# Substitutions in a minibinder against a GNAT family acetyltransferase

The target was an acetyltransferase (GNAT) family protein.

Target sequence: MDLVVRGVRGGDVEWVAELKAAVMRGDLERLGRYEHHRARQLVRDSFGGEHSRVIEADGEAVGSFTARPGEGGLVLEHFYLAAAHQGRGIGTRVLEEVLARADAERVAVRLTVLRGSAARRLYERYGFTVEAEDEVDVRMVRAAVR

Starting binder sequence: MSEEELERAVLRIATRVFERARRKGPASLEIALIMMEALIEMAEDPEFDPEEFDITLRGFAEYAGLTDEEFERLAEFLAGGHGETLRRLMERFR

Structure prediction before any mutation:
């Protein structure tokens, strides 16, 4: 499997917004927070800048992420993967690459997951811990290496 | 254009879109189906913001490579309340 990470092209924002809405719908509905416009709008507002990426597997666009400077380190956001490619190690390979970059730069990495999301366990395995939590969001941090 | 002619045109467009996406890969097909379902859901909900529908439809058109004419035909068909016809087509791809 040839895994390539590329910059955002025209049209990517909308399919990423719809992918986010679909993959997060179950968790958002469980939290009583699913609404069509709101589920998509954060992607439209902030995905697609110089730090946003599309993940390609064997030439097929399968997901996205953003790894931007912020909060004194890197902020990982908009990390979504099509269900057809989940469970194939693509997400862990992308996460490992982001963390390798953070280690080379000696910065922390922060992200947010929905409360109750299965993704939290993945991040905990990679050294993330909870920094703050509310009714909807769990903010997590992986400390900078020395 | 008659309702029957519009239906045939839209089913041809959607079939082409889903077949092309399937040939690209399972994620491409998944994303195309997700986007079409979102459009159908919005067209079925009289409280959906028309601006939101337009944004989503234009995003689909760009994703799928629709011509302006194909865009207009799909918009007309969805606005006419024909989403269930499209859902039946989509089931052939799932």
């Amino acid at each position: 499997m040839d895994l390539v990470v590329r910059g955002v092209r025209g049209g990517d924002v909308e399919w990423v917004a719809e992918l986010k809405a679909a993959v997060m719908r179950g968790d958002l509905e469980r939290l009583g927070r699913y609404e069509h416009h709101r589920a998509r709008q954060l992607v439209r507002d902030s995905f697609g800048g110089e730090h946003s990426r599309v993940i390609e597997a064997d030439g097929e666009a399968v997901g996205s992420f953003t790894a931007r400077p912020g909060e004194g380190g890197l902020v990982l956001e908009h990390f979504y993967l099509a269900a057809a490619h989940q469970g194939r190690g693509i997400g862990t390979r992308v996460l490992e690459e982001v963390l390798a970059r953070a280690d080379a730069e000696r910065v922390a990495v922060r992200l947010t997951v929905l409360r109750g999301s299965a993704a939290r366990r993945l991040y905990e395995r990679y050294g993330f811990t909870v920094e703050a939590e509310d009714e909807v969001d769990v903010r997590m941090v992986r400390a900078a290496v020395r | 254009m008659s309702e029957e002619e519009l239906e045939r045109a839209v089913l041809r467009i959607a079939t082409r879109v889903f077949e092309r996406a399937r040939r690209k890969g399972p994620a491409s097909l998944e994303i195309a189906l997700i986007m079409m379902e979102a459009l159908i859901e919005m067209a079925e909900d009289p409280e959906f913001d028309p601006e939101e529908f337009d944004i989503t439809l234009r995003g689909f058109a760009e994703y799928a490579g629709l011509t302006d004419e194909e865009f207009e035909r799909l918009a007309e068909f969805l606005a006419g309340g024909h989403g269930e016809t499209l859902r039946r087509l989509m089931e052939r791809f799932r």

All structures and outcomes were computed rather than measured, with each effect judged by comparing predicted interfaces.

## E30L/Y63R

The starting design served as the first baseline. Binder E30, in helix 2, lay against target A82 and A83 and hydrogen-bonded to the backbone of A83 and A84. Binder Y63, in helix 3, rested on target W15.

The E30L/Y63R mutant's predicted affinity sank far below the baseline. L30 touched only A82, R63 still met W15, and binder P26 and E62 lost their packing against target A84 and G11, respectively. Leucine's side chain cannot accept hydrogen bonds, a likely cost, although Y63R may have contributed.

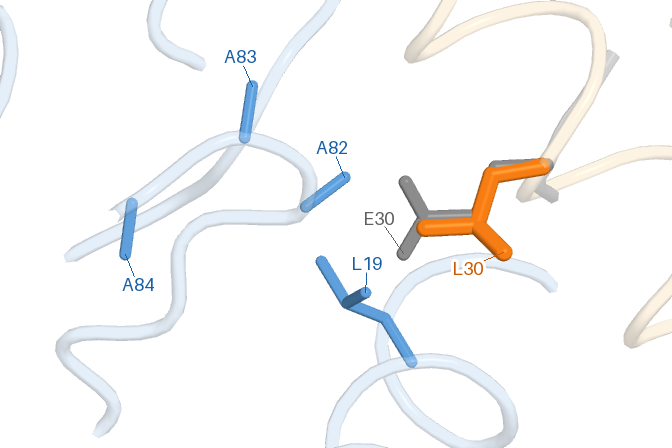
E30L beside target A82, A83 and A84, with the old side chain in gray, the new one in orange and target residues in blue. Throughout, dashed lines are the polar contacts of just the one model drawn; the description keeps to bonds found in a majority of the models.

## E30K/E41V

This mutant reversed the charge of binder E30 beside the target's A82–A84 loop and replaced E41, also in helix 2, which formed a salt bridge with target R25.

It was predicted to show much weaker binding than the baseline. No reliable bound arrangement emerged, perhaps because two polar anchors had been removed together.

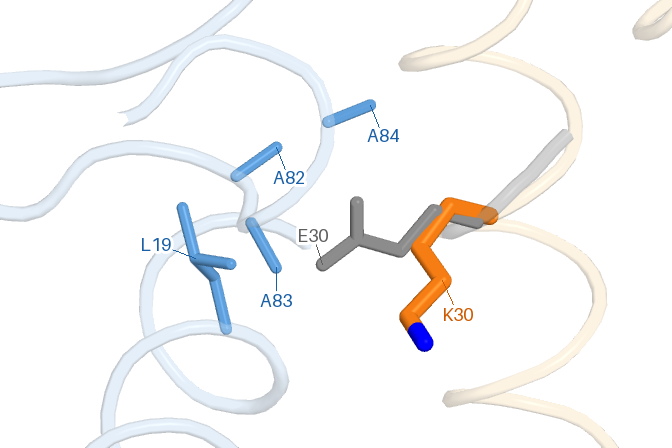
E30K near target L19, A82, A83 and A84.

## S28L/E30R

Binder S28, in helix 2, touched target E60 and hydrogen-bonded to it through both backbone and side chain. It became leucine, while the loop-binding E30 became arginine.

Carrying S28L/E30R, the binder was expected to bind far worse than the baseline. Its placement on the target was uncertain. Losing the serine hydroxyl or the glutamate carboxylate could each have disrupted hydrogen bonding.

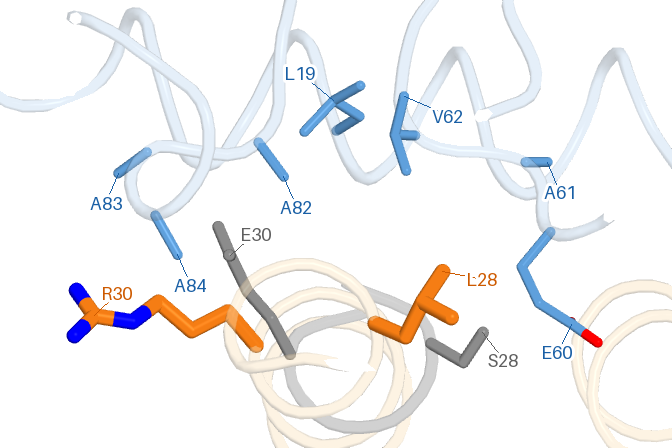
S28L and E30R with target E60, V62 and the A82–A84 loop.

## A27M/E30L

Binder A27, in helix 2, nestled against target strand residues E60 and V62 and made a backbone hydrogen bond to E60. Methionine replaced it, alongside leucine at the loop-binding position 30.

When A27M/E30L was introduced, the modelled complex was far weaker than the baseline, and its geometry could not be trusted. Methionine may have crowded the strand, but the loss of E30, common to every mutant so far, was also a plausible cause.

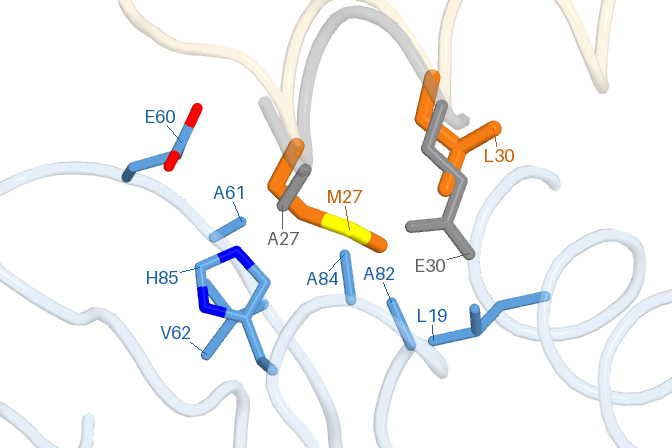
A27M and E30L with target E60, V62, A82 and A84.

## A9E

Binder A9 sat in helix 1 and had no lasting contact with the target. Glutamate added a negative charge there.

For the A9E mutant, the predicted strength of binding grew, and it became the new baseline. E9 made no lasting contact either, and binder M35 lost its contact with target E14. The contacts did not explain the gain.

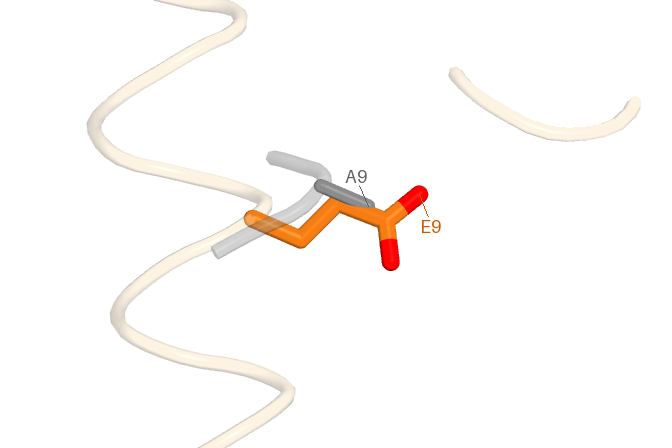
A9E, with no target residue close enough to be drawn.

## I31Y

Binder I31, in helix 2, leaned against W15 on a target helix. Tyrosine replaced it on the A9E background.

The I31Y mutant's computed affinity fell far below the baseline, and the binder found no convincing position. The space beside W15 probably suited a compact hydrophobic side chain better than a large ring with a polar tip.

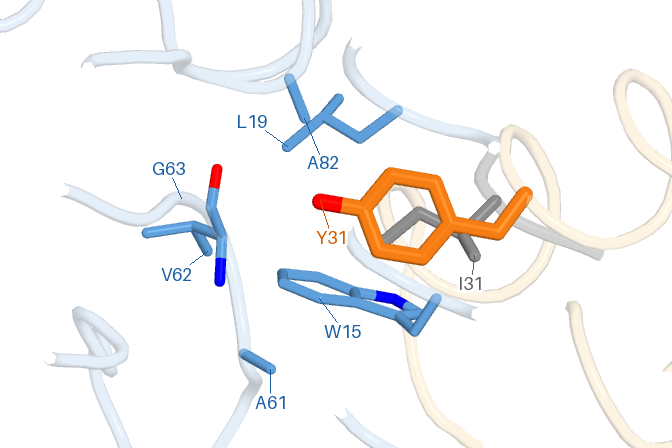
I31Y among target W15, L19, V62 and A82.

## P26Y/E41W

Two helix 2 residues became aromatic: binder P26, which touched target A84, and E41, the partner of target R25.

This mutant was expected to show far weaker binding than the baseline. Y26 made a backbone hydrogen bond to target E60 in place of the A84 contact, and W41 lay against target H36. These contacts apparently did not repay the lost proline packing and salt bridge. Binder M35 also regained its contact with target E14.

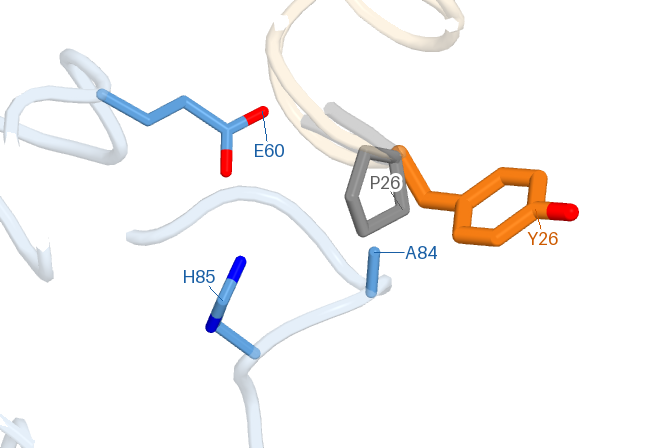
P26Y with target E60, A84 and H85.

## E41T

Here binder E41, which paired with target R25, was changed alone to the shorter, uncharged threonine.

Carrying E41T, the binder was predicted to bind worse than the baseline. T41 had no stable partner on the target, although binder M35 again reached target E14. This single substitution suggested that the salt bridge was worth keeping, since glutamate offered both the reach and the charge to engage R25.

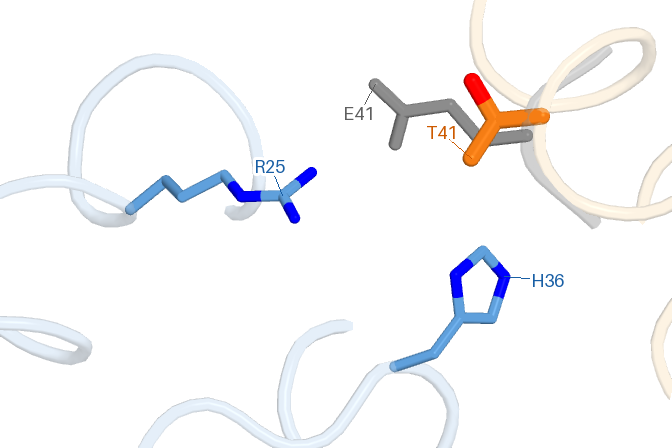
E41T with target R25 and H36.

## E41Y/I55H

Tyrosine replaced binder E41 opposite target R25. Histidine replaced binder I55, in helix 3, which only grazed target E14 and R44.

With E41Y/I55H introduced, the predicted complex was much weaker than the baseline. Y41 touched target H36, H55 hydrogen-bonded to E14 and lay against R44, and binder M35 met E14. As with tryptophan at position 41, a ring against H36 seemed a poor exchange for the salt bridge, though the share due to H55 was unknown.

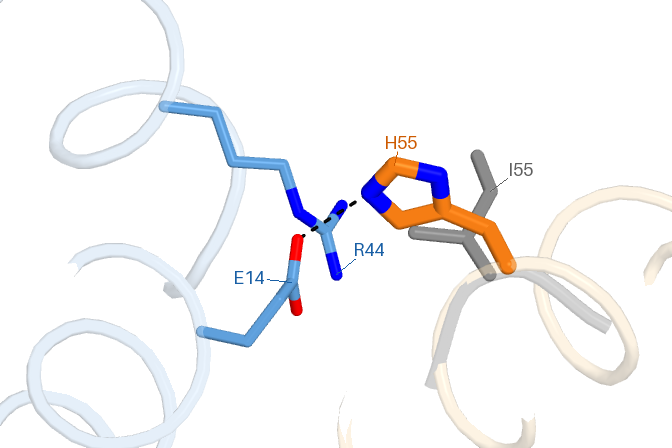
I55H with target E14 and R44.

## I34V/E41T

Binder I34, in helix 2, fitted against target helix residues E18 and A22. It was shortened to valine, while threonine again replaced E41 opposite target R25.

For this mutant, the computed strength of binding shrank sharply from the baseline. V34 kept both partners, T41 had none, and binder M35 touched target E14. The drop exceeded that of E41T alone, suggesting that valine filled the space less well even though its neighbours were unchanged.

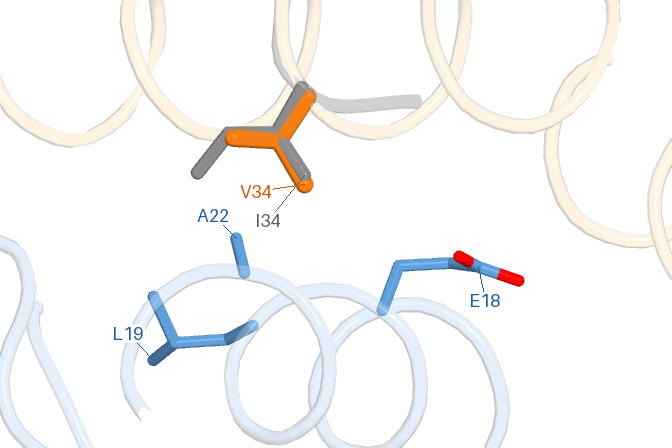
I34V with target E18, L19 and A22.

## E30I/M42D

In the baseline, binder E30 held the target's A82–A84 loop, and M42, further along helix 2, rested against target H36 and R40.

The E30I/M42D mutant's predicted affinity dropped below the baseline. I30 touched A84 without hydrogen bonding, D42 traded methionine's packing for a salt bridge with R40, and binder M35 reached target E14. The new charge pair apparently could not offset what was lost.

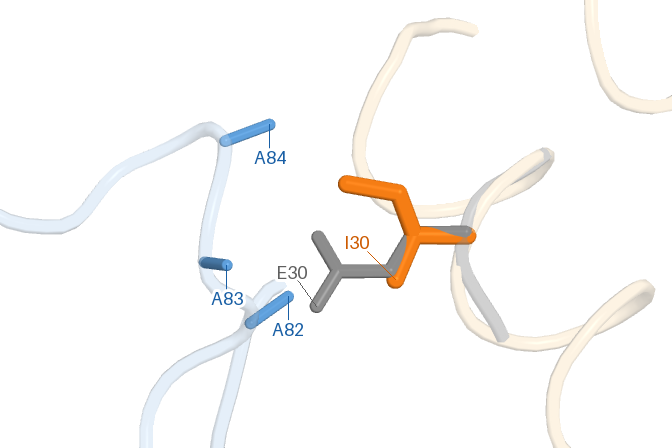
E30I with target A82, A83 and A84.

## D45L

D45, in a binder loop, only brushed target H36. Leucine made this position hydrophobic.

The D45L mutant was expected to bind on par with the baseline and was not kept. L45 made no persistent contact, while binder M35 again met target E14. Position 45 probably contributed little with either side chain.

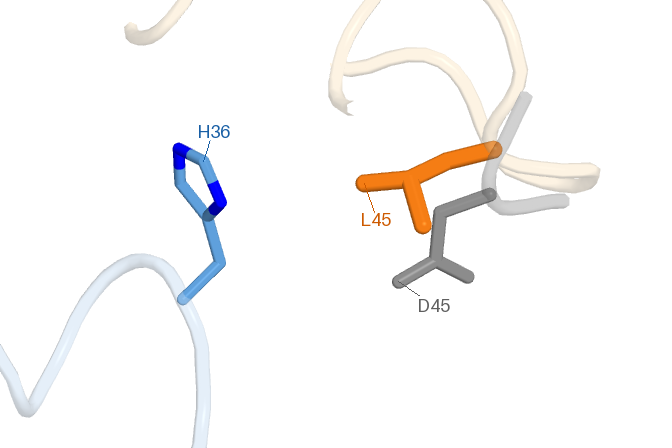
D45L near target H36.

## E52Q/I55E

Binder E52, in helix 3, touched and hydrogen-bonded to target H37 and formed a salt bridge with target R44. It became glutamine, while I55, at the fringe of target E14 and R44, became glutamate.

Carrying both, the binder was modelled as binding far worse than the baseline. Q52 kept the H37 contacts but lost the salt bridge, and E55 sat near the similarly negative E14. Lost attraction and added repulsion likely outweighed the gained contacts, a hydrogen bond from binder T56 to R44 and packing of binder M35 against E14.

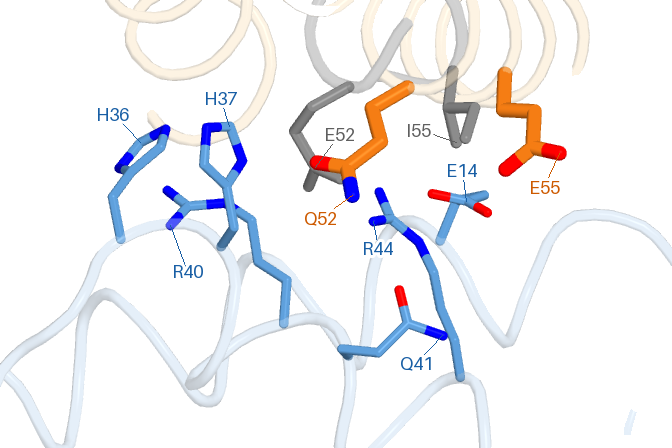
E52Q and I55E with target E14, H37 and R44.

## M35F/I55R

Binder M35, in helix 2, contacted target W15 and E18 in the baseline, while I55 scarcely reached target E14 and R44.

When M35F/I55R was introduced, the predicted complex was tighter, and both substitutions joined A9E in the baseline. F35 covered E14, W15 and E18, R55 lay against R44 despite their like charges, and binder E52 gained contact with target H36. The broad ring may have fitted the target helix better, but neither substitution was tested alone, so the credit belonged to the pair.

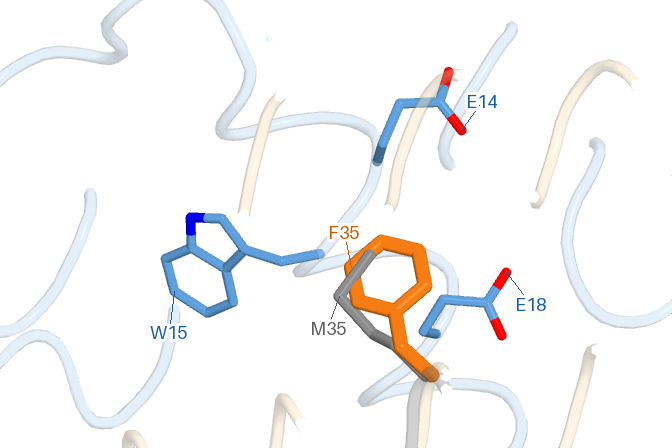
M35F with target E14, W15 and E18.

## E62K/Y63Q

In helix 3, binder E62 touched target G11 and hydrogen-bonded to its backbone, while Y63 lay against target W15.

For the E62K/Y63Q mutant, the expected strength of binding declined from the new baseline. K62 touched target G10 and G11 without the hydrogen bond, Q63 stayed against W15, and binder T56 gained a hydrogen bond to target E18. Losing the aromatic ring or the bond to G11 could have been responsible.

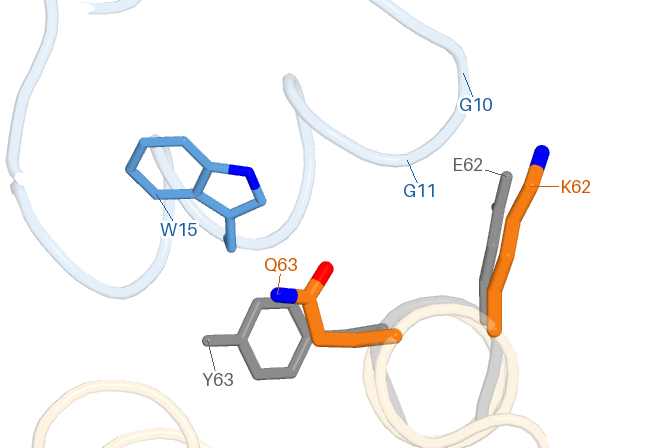
E62K and Y63Q with target G10, G11 and W15.

## E62R

Binder E62, the hydrogen-bond partner of target G11, was next changed alone to arginine.

The E62R mutant's predicted affinity stayed about level with the baseline, which was retained. R62 still touched G11 and exchanged the hydrogen bond for a salt bridge with target E14, plausibly an even trade. This tolerance of positive charge cast suspicion on Y63Q in the previous mutant, although lysine had formed no such bridge.

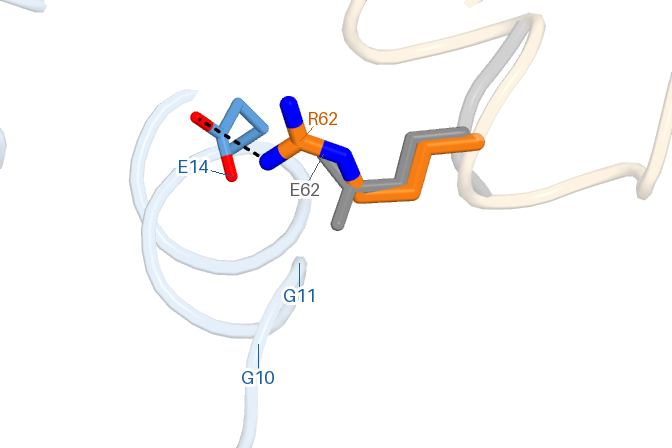
E62R with target G10, G11 and E14.

## F35I

Binder F35 spanned target E14, W15 and E18. Isoleucine kept the position hydrophobic but removed the ring.

The F35I mutant was predicted to show weaker binding than the baseline. I35 retained W15 and E18 but missed E14. Binder M42 also lost target R40, and binder E52 lost target H36. Phenylalanine's larger surface probably helped seat the binder, though this comparison was with isoleucine and not the original methionine.

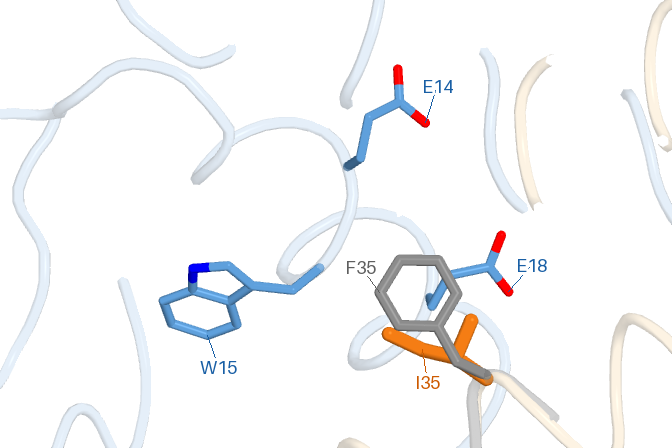
F35I with target E14, W15 and E18.

## E52Q/G59I

Binder E52 engaged target H36, H37 and R44, whereas G59, also in helix 3, made only glancing contact with target E14.

Carrying E52Q/G59I, the binder was computed to bind far worse than the baseline and could not be placed reliably. Neutralizing E52 presumably cost the R44 salt bridge, and isoleucine may have added bulk where there was little room.

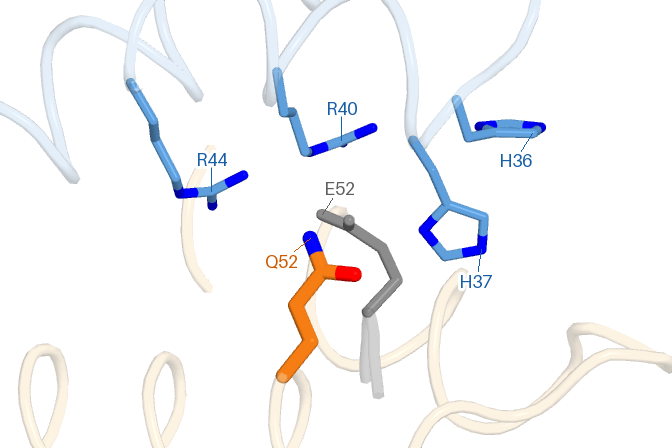
E52Q with target H36, H37, R40 and R44.

## The final design: A9E/M35F/I55R

The best design carried A9E/M35F/I55R. It was predicted to bind better than the starting design, with a confidently modelled interface.

Final binder sequence: MSEEELEREVLRIATRVFERARRKGPASLEIALIFMEALIEMAEDPEFDPEEFDRTLRGFAEYAGLTDEEFERLAEFLAGGHGETLRRLMERFR

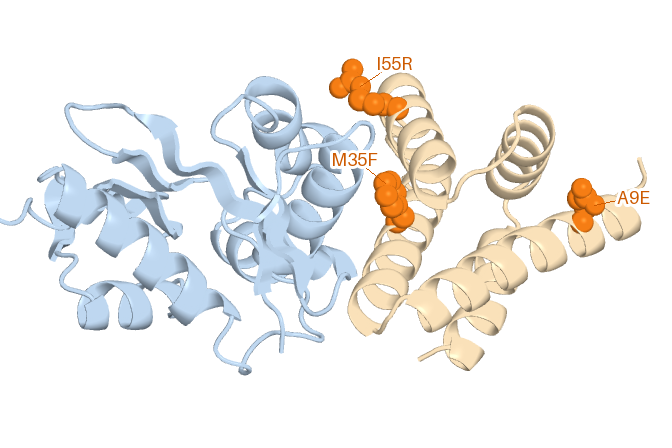
The whole final complex, with the target in pale blue, the binder in pale orange and the A9E, M35F and I55R side chains as orange spheres.

## What this target wanted from a binder

The predictions favored hydrophobic packing from binder helix 2 against the target helix bearing W15, E18 and A22: isoleucine over tyrosine at 31, isoleucine over valine at 34, and phenylalanine over isoleucine at 35. An aromatic Y63 probably helped cover W15.

Around this core, they favored binder glutamates at 30 for the target's A83–A84 backbone, at 41 for R25, and at 52 for H37 and R44. Every mutant that replaced one fared worse, although only E41 was changed alone. Compact binder residues at 26 to 28 also seemed preferable near target E60 and A84, on evidence from paired substitutions.

Binder positions 45 and 62 tolerated leucine and arginine, respectively. E9 helped for no evident reason, and R55 was favored only as part of a pair. The predictions argued against adding bulk at 31, trimming the hydrophobic core, placing an acid at 55 near target E14, or giving up an acidic anchor for new packing.